Shaping a nanobody against PTS sugar transporter subunit IIB

The surface this nanobody covers on its target, PTS sugar transporter subunit IIB from the Terrabacteria group, consists mainly of a helix near the C-terminus and a neighbouring loop. It mixes nonpolar side chains with polar and charged ones.

Target sequence: MMNIVLACQYGASTDLLAVKMQEAAKRLQLDAVINAYSFTRLEQVVDAADLVLLGPQIRFKKKTLQEQFKDRNVEIMVVNTVDYGMLNGEKVLLDAIAEIQKKENRNSH

Starting nanobody: QVQLVESGGGLVQVGGSLRLSCVVSGSNSPLLFVGWYRQAPGKRREMVADIYYDDTLDYAGSVKGRFTISRDNAKKTSYLQMNNVKPEDTGVYYCRLFLTRPYWGQGTQVTVSS

Predicted complex (target, then binder):
């Protein structure tokens, strides 16, 4: 099961995007779970996460979070601003999976 | 219960062509990320070609311009067309499907004879 963490500034602002992503995972029959958290909760959840997606409002935190979690075997990426605003859960999900595959290709060779 | 079955391997002369096929069963998911990998004896498995969900293609530099990957979602099949083969193309070829985890075929031997 792929575990995707969606992080935001205020906890609740990405809940609807997470729902849309979960709906897409069910429709595509992908074994993925998506949960939204405030970025301040990441320390408690990051070790179970395959990927952390940052809402665009906190993109400036990417470098700091990458350094904070550099030893935790987790990828961090920022959700595309248009896809976030349009709640395009399927595209956000598929782009996340693509990034995980690209990481596995680089690391397993 | 996802299963990947390769076919089309065998003996081919230098400069010749070969087409590999991989049939996927046991999944209702589209072929979102499919690829072909190869392994020569005593070497690590290496990527040969990948197709992503958006039809983006990625080829190893050593096969670019000679090999072509494709997929047919209606048949749940991926293909590797190998043209102008070289001795260094010899190895076991594995198809790969990635959904939320990788799935691998059992491999098919390709041997390039001079």
């Amino acid at each position: 099961m792929m575990n995707i963490v969606l992080a935001c500034q205020y906890g609740a602002s990405t809940d609807l995007l997470a729902v849309k992503m979960q709906e897409a995972a069910k429709r595509l029959q992908l074994d993925a779970v998506i949960n939204a958290y405030s970025f301040t909760r990441l320390e408690q959840v990051v070790d179970a996460a395959d990927l952390v997606l940052l809402g665009p409002q906190i993109r400036f935190k990417k470098k700091t979070l990458q350094e904070q979690f550099k030893d935790r075997n987790v990828e961090i990426m920022v959700v595309n601003t248009v896809d976030y605003g349009m709640l395009n859960g399927e595209k956000v999900l598929l782009d996340a999976i693509a990034e995980i595959q690209k990481k596995e290709n680089r690391n397993s060779h | 219960q996802v299963q990947l079955v390769e076919s089309g391997g065998g003996l081919v002369q230098v400069g010749g062509s070969l087409r590999l096929s991989c049939v996927v069963s046991g999944s209702n998911s589209p072929l979102l990320f499919v690829g072909w990998y190869r392994q020569a004896p005593g070497k690590r498995r290496e990527m040969v070609a990948d197709i992503y969900y958006d039809d983006t293609l990625d080829y190893a530099g050593s096969v670019k311009g000679r090999f072509t990957i494709s997929r047919d979602n209606a048949k749940k099949t991926s293909y590797l067309q190998m043209n102008n083969v070289k001795p260094e193309d010899t190895g076991v070829y594995y198809c790969r499907l990635f959904l939320t985890r990788p799935y691998w075929g059992q491999g098919t031997q390709v041997t390039v004879s001079s």

Numbering runs sequentially along each chain rather than following an antibody scheme. The helical face stretches from target K91 to N105, and the loop holds target Q29, L30 and D31. All structures and outcomes here are computed, and none comes from a laboratory measurement. Each round makes a substitution in the binder and compares the variant with the best design so far.

Round 1. Would F98V, in CDR3, be expected to mature affinity? Result: No, predicted affinity erodes sharply. The binder's F98 lies against target I97, Q101 and E104, whereas the valine variant cannot be placed on the target with confidence. A short, branched side chain probably cannot cover the stretch of helix that the ring spans.

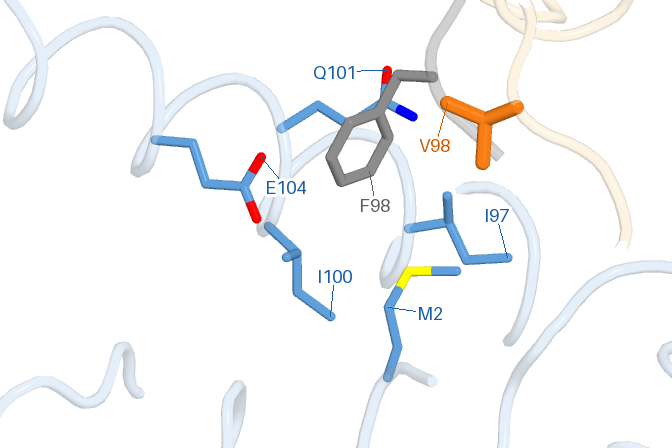
F98V is shown with target M2, I97, I100, Q101 and E104, with the old side chain in gray, the new one in orange and target residues in blue. Each close-up shows one of several predicted models, with close polar atoms joined by dashes; some don't hold up in repeat predictions, and the text doesn't count them.

Round 2. Which way does predicted affinity move with L99M, in CDR3? Result: It stays about where it is. Methionine rests against target L30 just as leucine does, suggesting that either nonpolar chain serves. Binder F33 gains contact with target L94 and binder Y52 with target Q101, while binder S29 loses its hydrogen bond to the target Q29 backbone. Leucine stays.

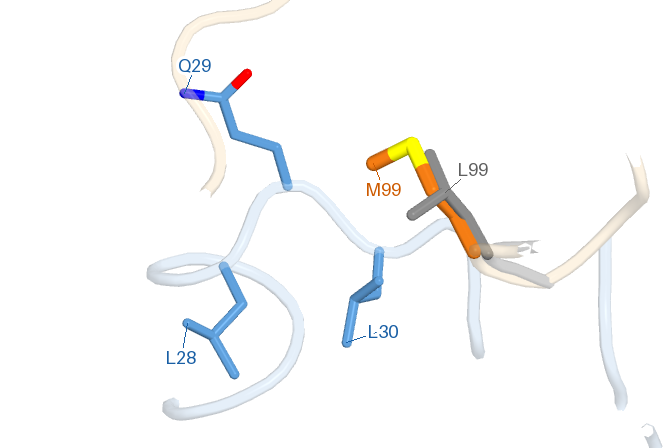
L99M is shown with target L28, Q29 and L30.

Round 3. For the N28G variant, in CDR1, what is the direction of any change in modelled binding? Result: Upward, and N28G is carried forward. Asparagine and glycine both only graze target Q29, so the contacts do not explain the gain. Glycine allows backbone angles that other residues resist, which might help the loop settle.

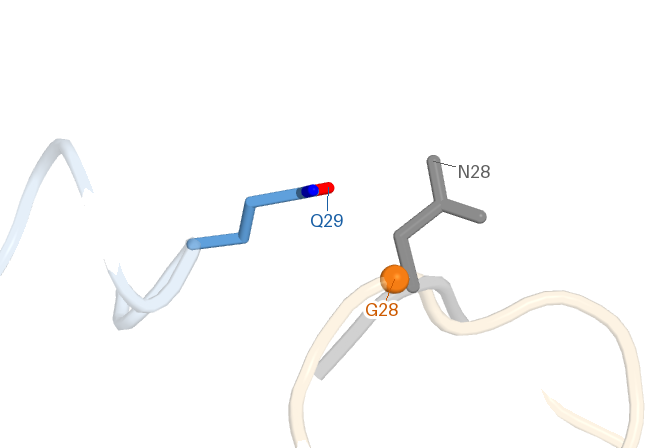
N28G is shown with target Q29.

Round 4. Does predicted binding rise after P102S, in CDR3? Result: Yes, it rises, and P102S joins N28G in the best design so far. Proline merely brushes target E104, but serine forms a hydrogen bond with it. A small donor beside this carboxylate plausibly accounts for the gain, which comes even though binder Y52 loses contact with target A98.

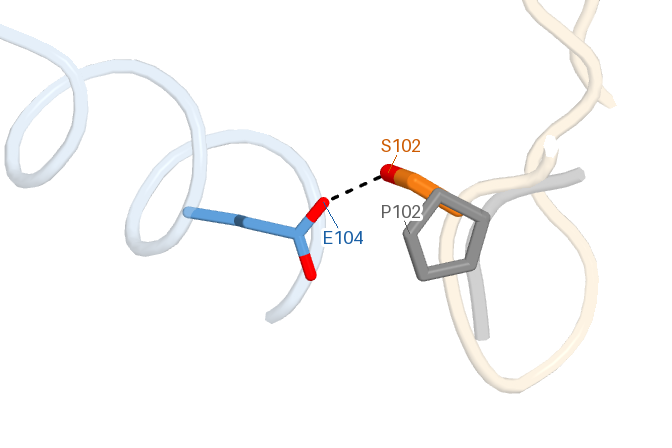
P102S is shown with target E104.

Round 5. How does D58E, in CDR2, change computed affinity? Result: It probably leaves it unchanged. Neither aspartate nor glutamate makes lasting contact with the target, so lengthening the side chain while keeping its charge has little to act on. Aspartate is retained.

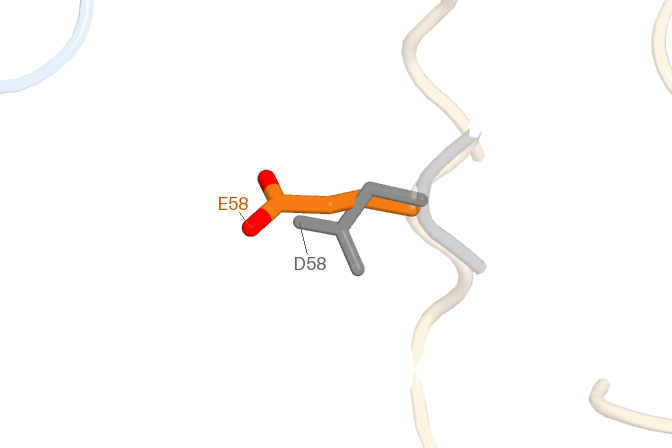
D58E is shown with no target residue near enough to draw.

Round 6. Is the F33H variant, in CDR1, predicted to be the better binder? Result: No, it is predicted to be far worse. Phenylalanine sits against target I97, A98 and Q101, and histidine keeps A98 and Q101 but loses I97. The smaller, more polar ring seems a poor partner for this largely nonpolar patch.

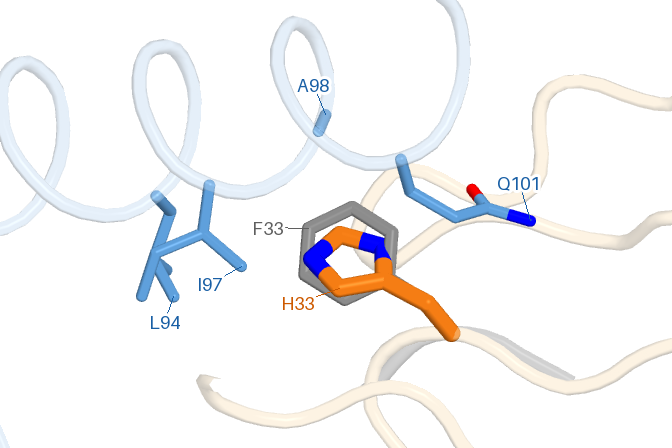
F33H is shown with target L94, I97, A98 and Q101.

Round 7. Would P30F, in CDR1, count as an affinity-maturing change in the model? Result: No, predicted affinity erodes. Phenylalanine touches target L28, as proline does, but its neighbours suffer. Binder S29 loses its hydrogen bonds to the backbone of target L28 and Q29, and binder L32 leaves target L94. Proline's rigid ring may hold the loop in the shape those contacts need.

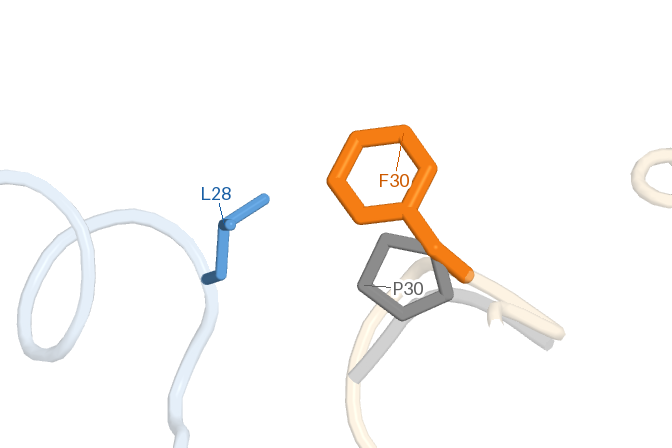
P30F is shown with target L28.

Round 8. In which direction does computed affinity move with F98Q, in CDR3? Result: Downward. In the best design so far, binder F98 reaches target M2, I97, I100, Q101 and E104. Glutamine keeps only Q101, and a new hydrogen bond from binder D50 to that same residue does not make up the difference. A flexible amide apparently cannot replace the ring's broad nonpolar face.

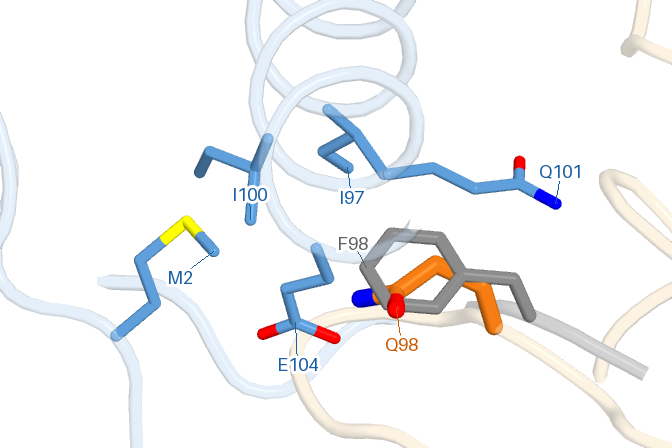
F98Q is shown with target M2, I97, I100, Q101 and E104.

Round 9. What happens to predicted binding with Y53L, in CDR2? Result: It deteriorates greatly. Tyrosine lies against target L94 and D95 and also forms a hydrogen bond with D95. With leucine, no reliable placement of the binder emerges. Leucine is nonpolar but has neither ring nor hydroxyl, and this site likely benefits from the combination.

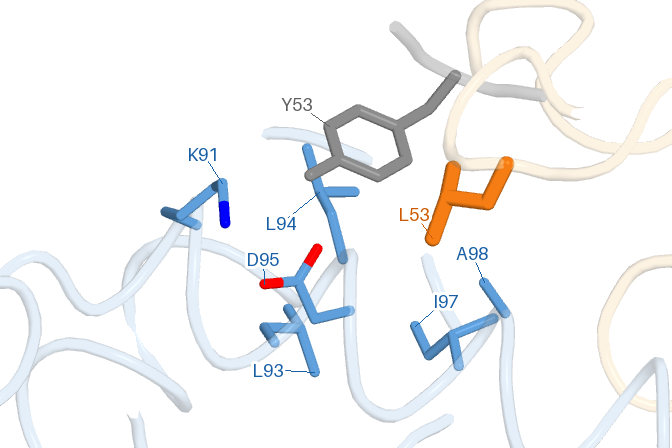
Y53L is shown with target K91, L93, L94, D95, I97 and A98.

Round 10. Does modelled binding rise after F98L, in CDR3? Result: No, it falls steeply. The ring's broad contact gives way to glancing touches with target L30, I97 and Q101. CDR1 loses several contacts with target L28, Q29 and L30, and new ones, including binder F33 with target L94, do not compensate. Since leucine fares worse than glutamine, nonpolar character alone seems insufficient here, and the ring's size and flatness probably matter.

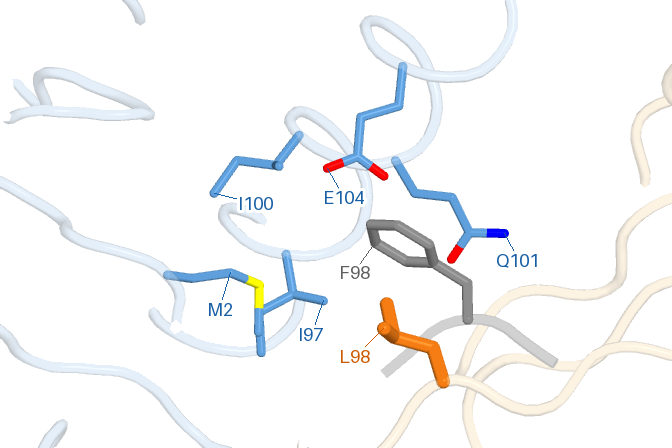
F98L is shown with target M2, I97, I100, Q101 and E104.

Round 11. How does S29L, in CDR1, change predicted affinity? Result: It probably lowers it by a wide margin. Serine forms hydrogen bonds to the backbone of target L28 and Q29, whereas leucine only leans against these residues. Binder P30 also loses target L28, and binder L32 loses target L30 and L94. The small polar side chain appears to pin the loop in place, which a bulky nonpolar one cannot do.

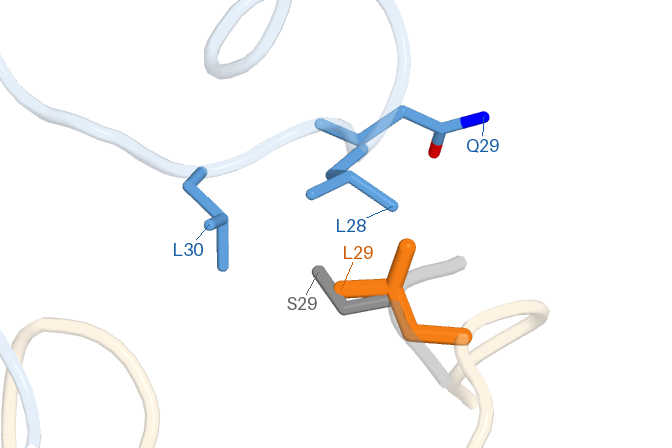
S29L is shown with target L28, Q29 and L30.

Round 12. Is the F33V variant, in CDR1, expected to bind better? Result: No, it is predicted to bind worse. Valine keeps target Q101 but gives up I97 and A98. Binder L32 picks up target I97, and binder Y52 forms a hydrogen bond with target Q101, which may explain why the drop is milder than with histidine. Both replacements lose their own contact with I97, suggesting that a large nonpolar side chain fits best.

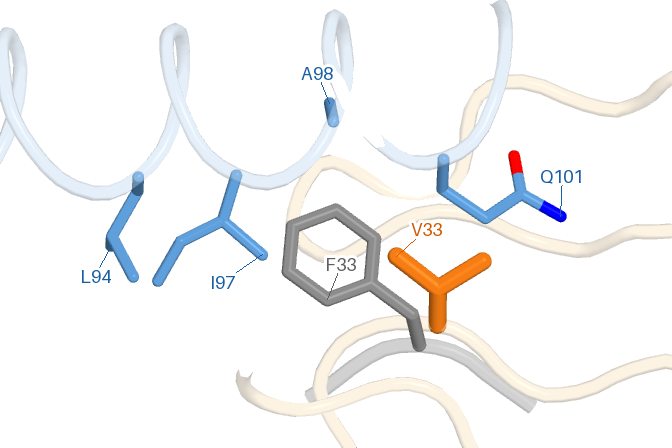
F33V is shown with target L94, I97, A98 and Q101.

Round 13. Would R96S, in CDR3, be predicted to mature affinity? Result: No, predicted affinity erodes. Arginine makes a salt bridge with target E104 and a hydrogen bond with target N105, while serine makes no persistent contact. The binder shifts, gaining some contacts along the helix but losing others made by its S29, P30 and L32. Arginine's reach and charge probably help fix its position.

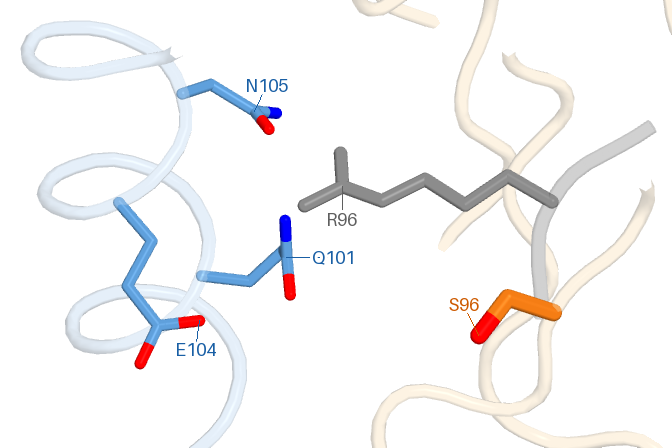
R96S is shown with target Q101, E104 and N105.

Round 14. Which way does modelled affinity move with Y52R, in CDR2? Result: Upward, and Y52R is carried forward alongside N28G and P102S. Tyrosine rests against target K102, whereas arginine forms a salt bridge with target D95. Binder Y53 no longer lies as closely against D95 but keeps its hydrogen bond to it. Pairing this acid with a positive charge is the likely source of the gain.

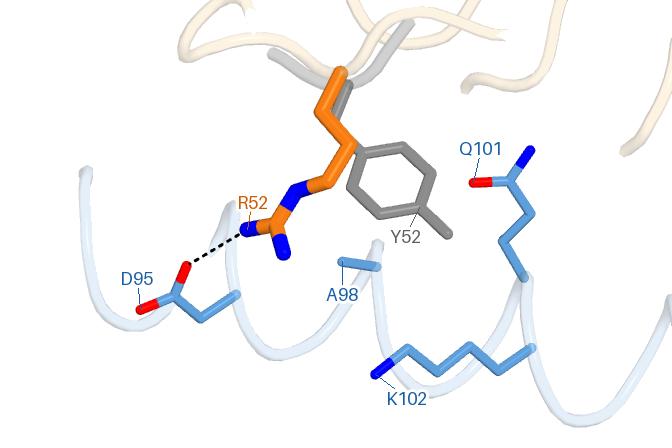
Y52R is shown with target D95, A98, Q101 and K102.

Round 15. For the P30G variant, in CDR1, which way does predicted binding go? Result: Downward. Glycine gives up proline's contact with target L28, and binder L32 again loses target L94. Both a larger and a smaller residue now disturb that neighbouring contact, supporting the idea that proline shapes the loop.

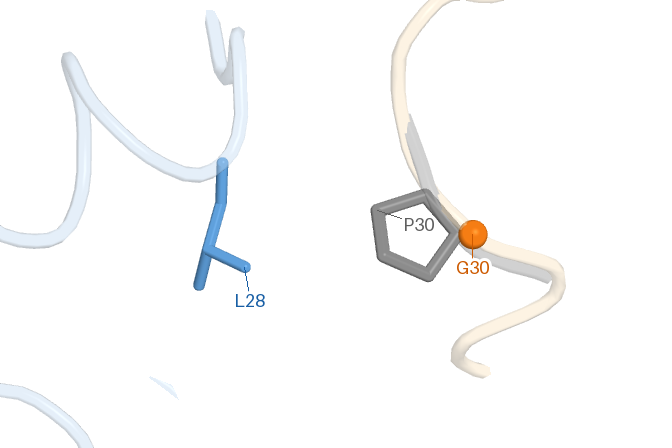
P30G is shown with target L28.

Round 16. Does computed binding rise after Y53V, in CDR2? Result: No, it falls a long way. Tyrosine touches target L94 and bonds to target D95, while the valine variant yields no trustworthy binding position. As with leucine, an aliphatic side chain seems unable to stand in, even with binder R52 present. Neither variant separates the role of the ring from that of the hydroxyl.

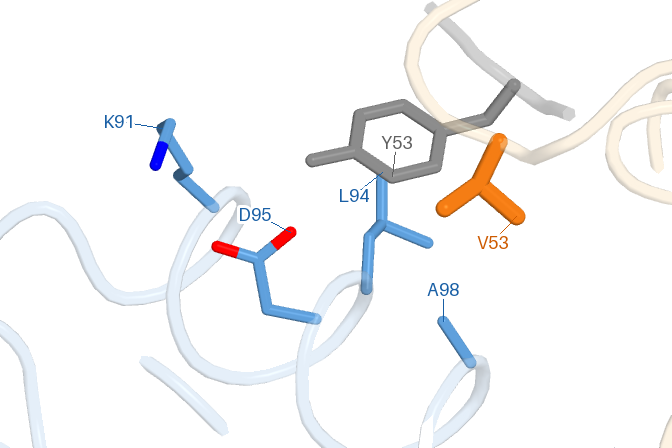
Y53V is shown with target K91, L94, D95 and A98, with the variant laid onto the earlier design's pose.

Round 17. How does F98L change predicted affinity now that the binder carries R52? Result: It probably lowers it, again by a large amount. Leucine reaches target I97 and Q101 but misses M2, I100 and E104, and binder F33 loses target Q101. The added salt bridge in CDR2 does not appear to make the CDR3 ring dispensable.

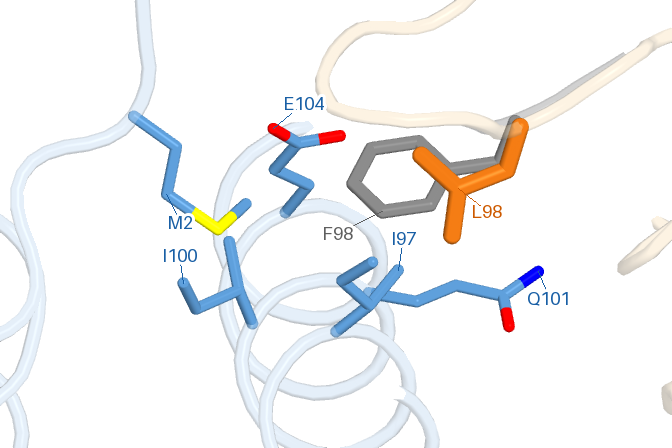
F98L, in the design carrying R52, is shown with target M2, I97, I100, Q101 and E104.

Round 18. Is the S102D variant, in CDR3, predicted to be the better binder? Result: No, it is predicted to be worse. Serine's hydrogen bond with target E104 becomes a faint touch, and binder R96 loses its salt bridge to E104 as well. Aspartate likely repels the glutamate and may compete for the arginine. Serine stays.

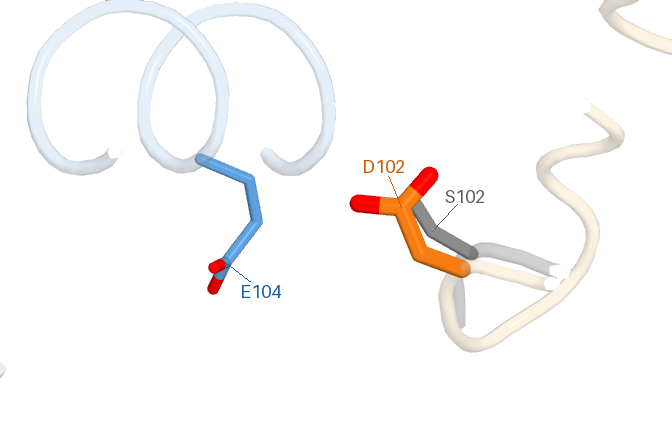
S102D is shown with target E104.

The best design overall is N28G+Y52R+P102S. Its predicted binding is far better than that of the starting nanobody, and its interface is modelled with confidence.

Final nanobody: QVQLVESGGGLVQVGGSLRLSCVVSGSGSPLLFVGWYRQAPGKRREMVADIRYDDTLDYAGSVKGRFTISRDNAKKTSYLQMNNVKPEDTGVYYCRLFLTRSYWGQGTQVTVSS

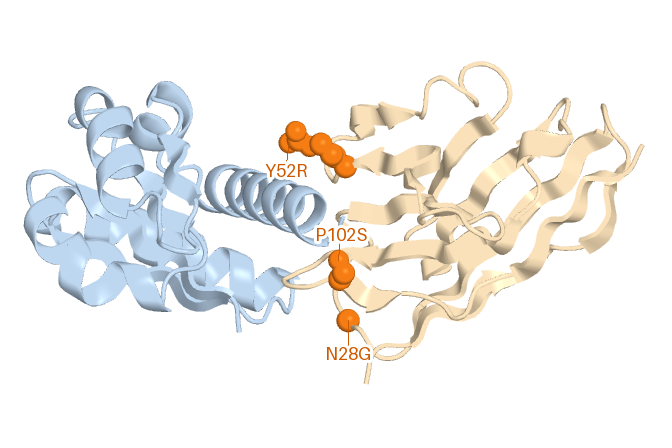
The whole final complex is shown with the target in pale blue, the binder in pale orange and the substituted positions, N28G, Y52R and P102S, as orange spheres.

The predictions favor a binder that covers the nonpolar middle of this target's helix with aromatic rings. Binder F98 spans target M2, I97 and I100, binder F33 covers target I97 and A98, and binder Y53 combines contact with target L94 and a hydrogen bond to target D95. The acids at either end favor positive charges or hydrogen bond donors: binder R52 for target D95, and binder R96 and S102 for target E104.

Against the target's loop, the predictions favor a small polar residue at binder position 29 and proline at 30, with glycine preferred to asparagine at 28. Binder position 99 accepts leucine or methionine against target L30, and position 58 accepts either acid. They argue against smaller or more polar replacements for the rings at binder positions 33, 53 and 98, nonpolar bulk at 29, replacing the proline at 30 or the arginine at 96, and a negative charge next to target E104.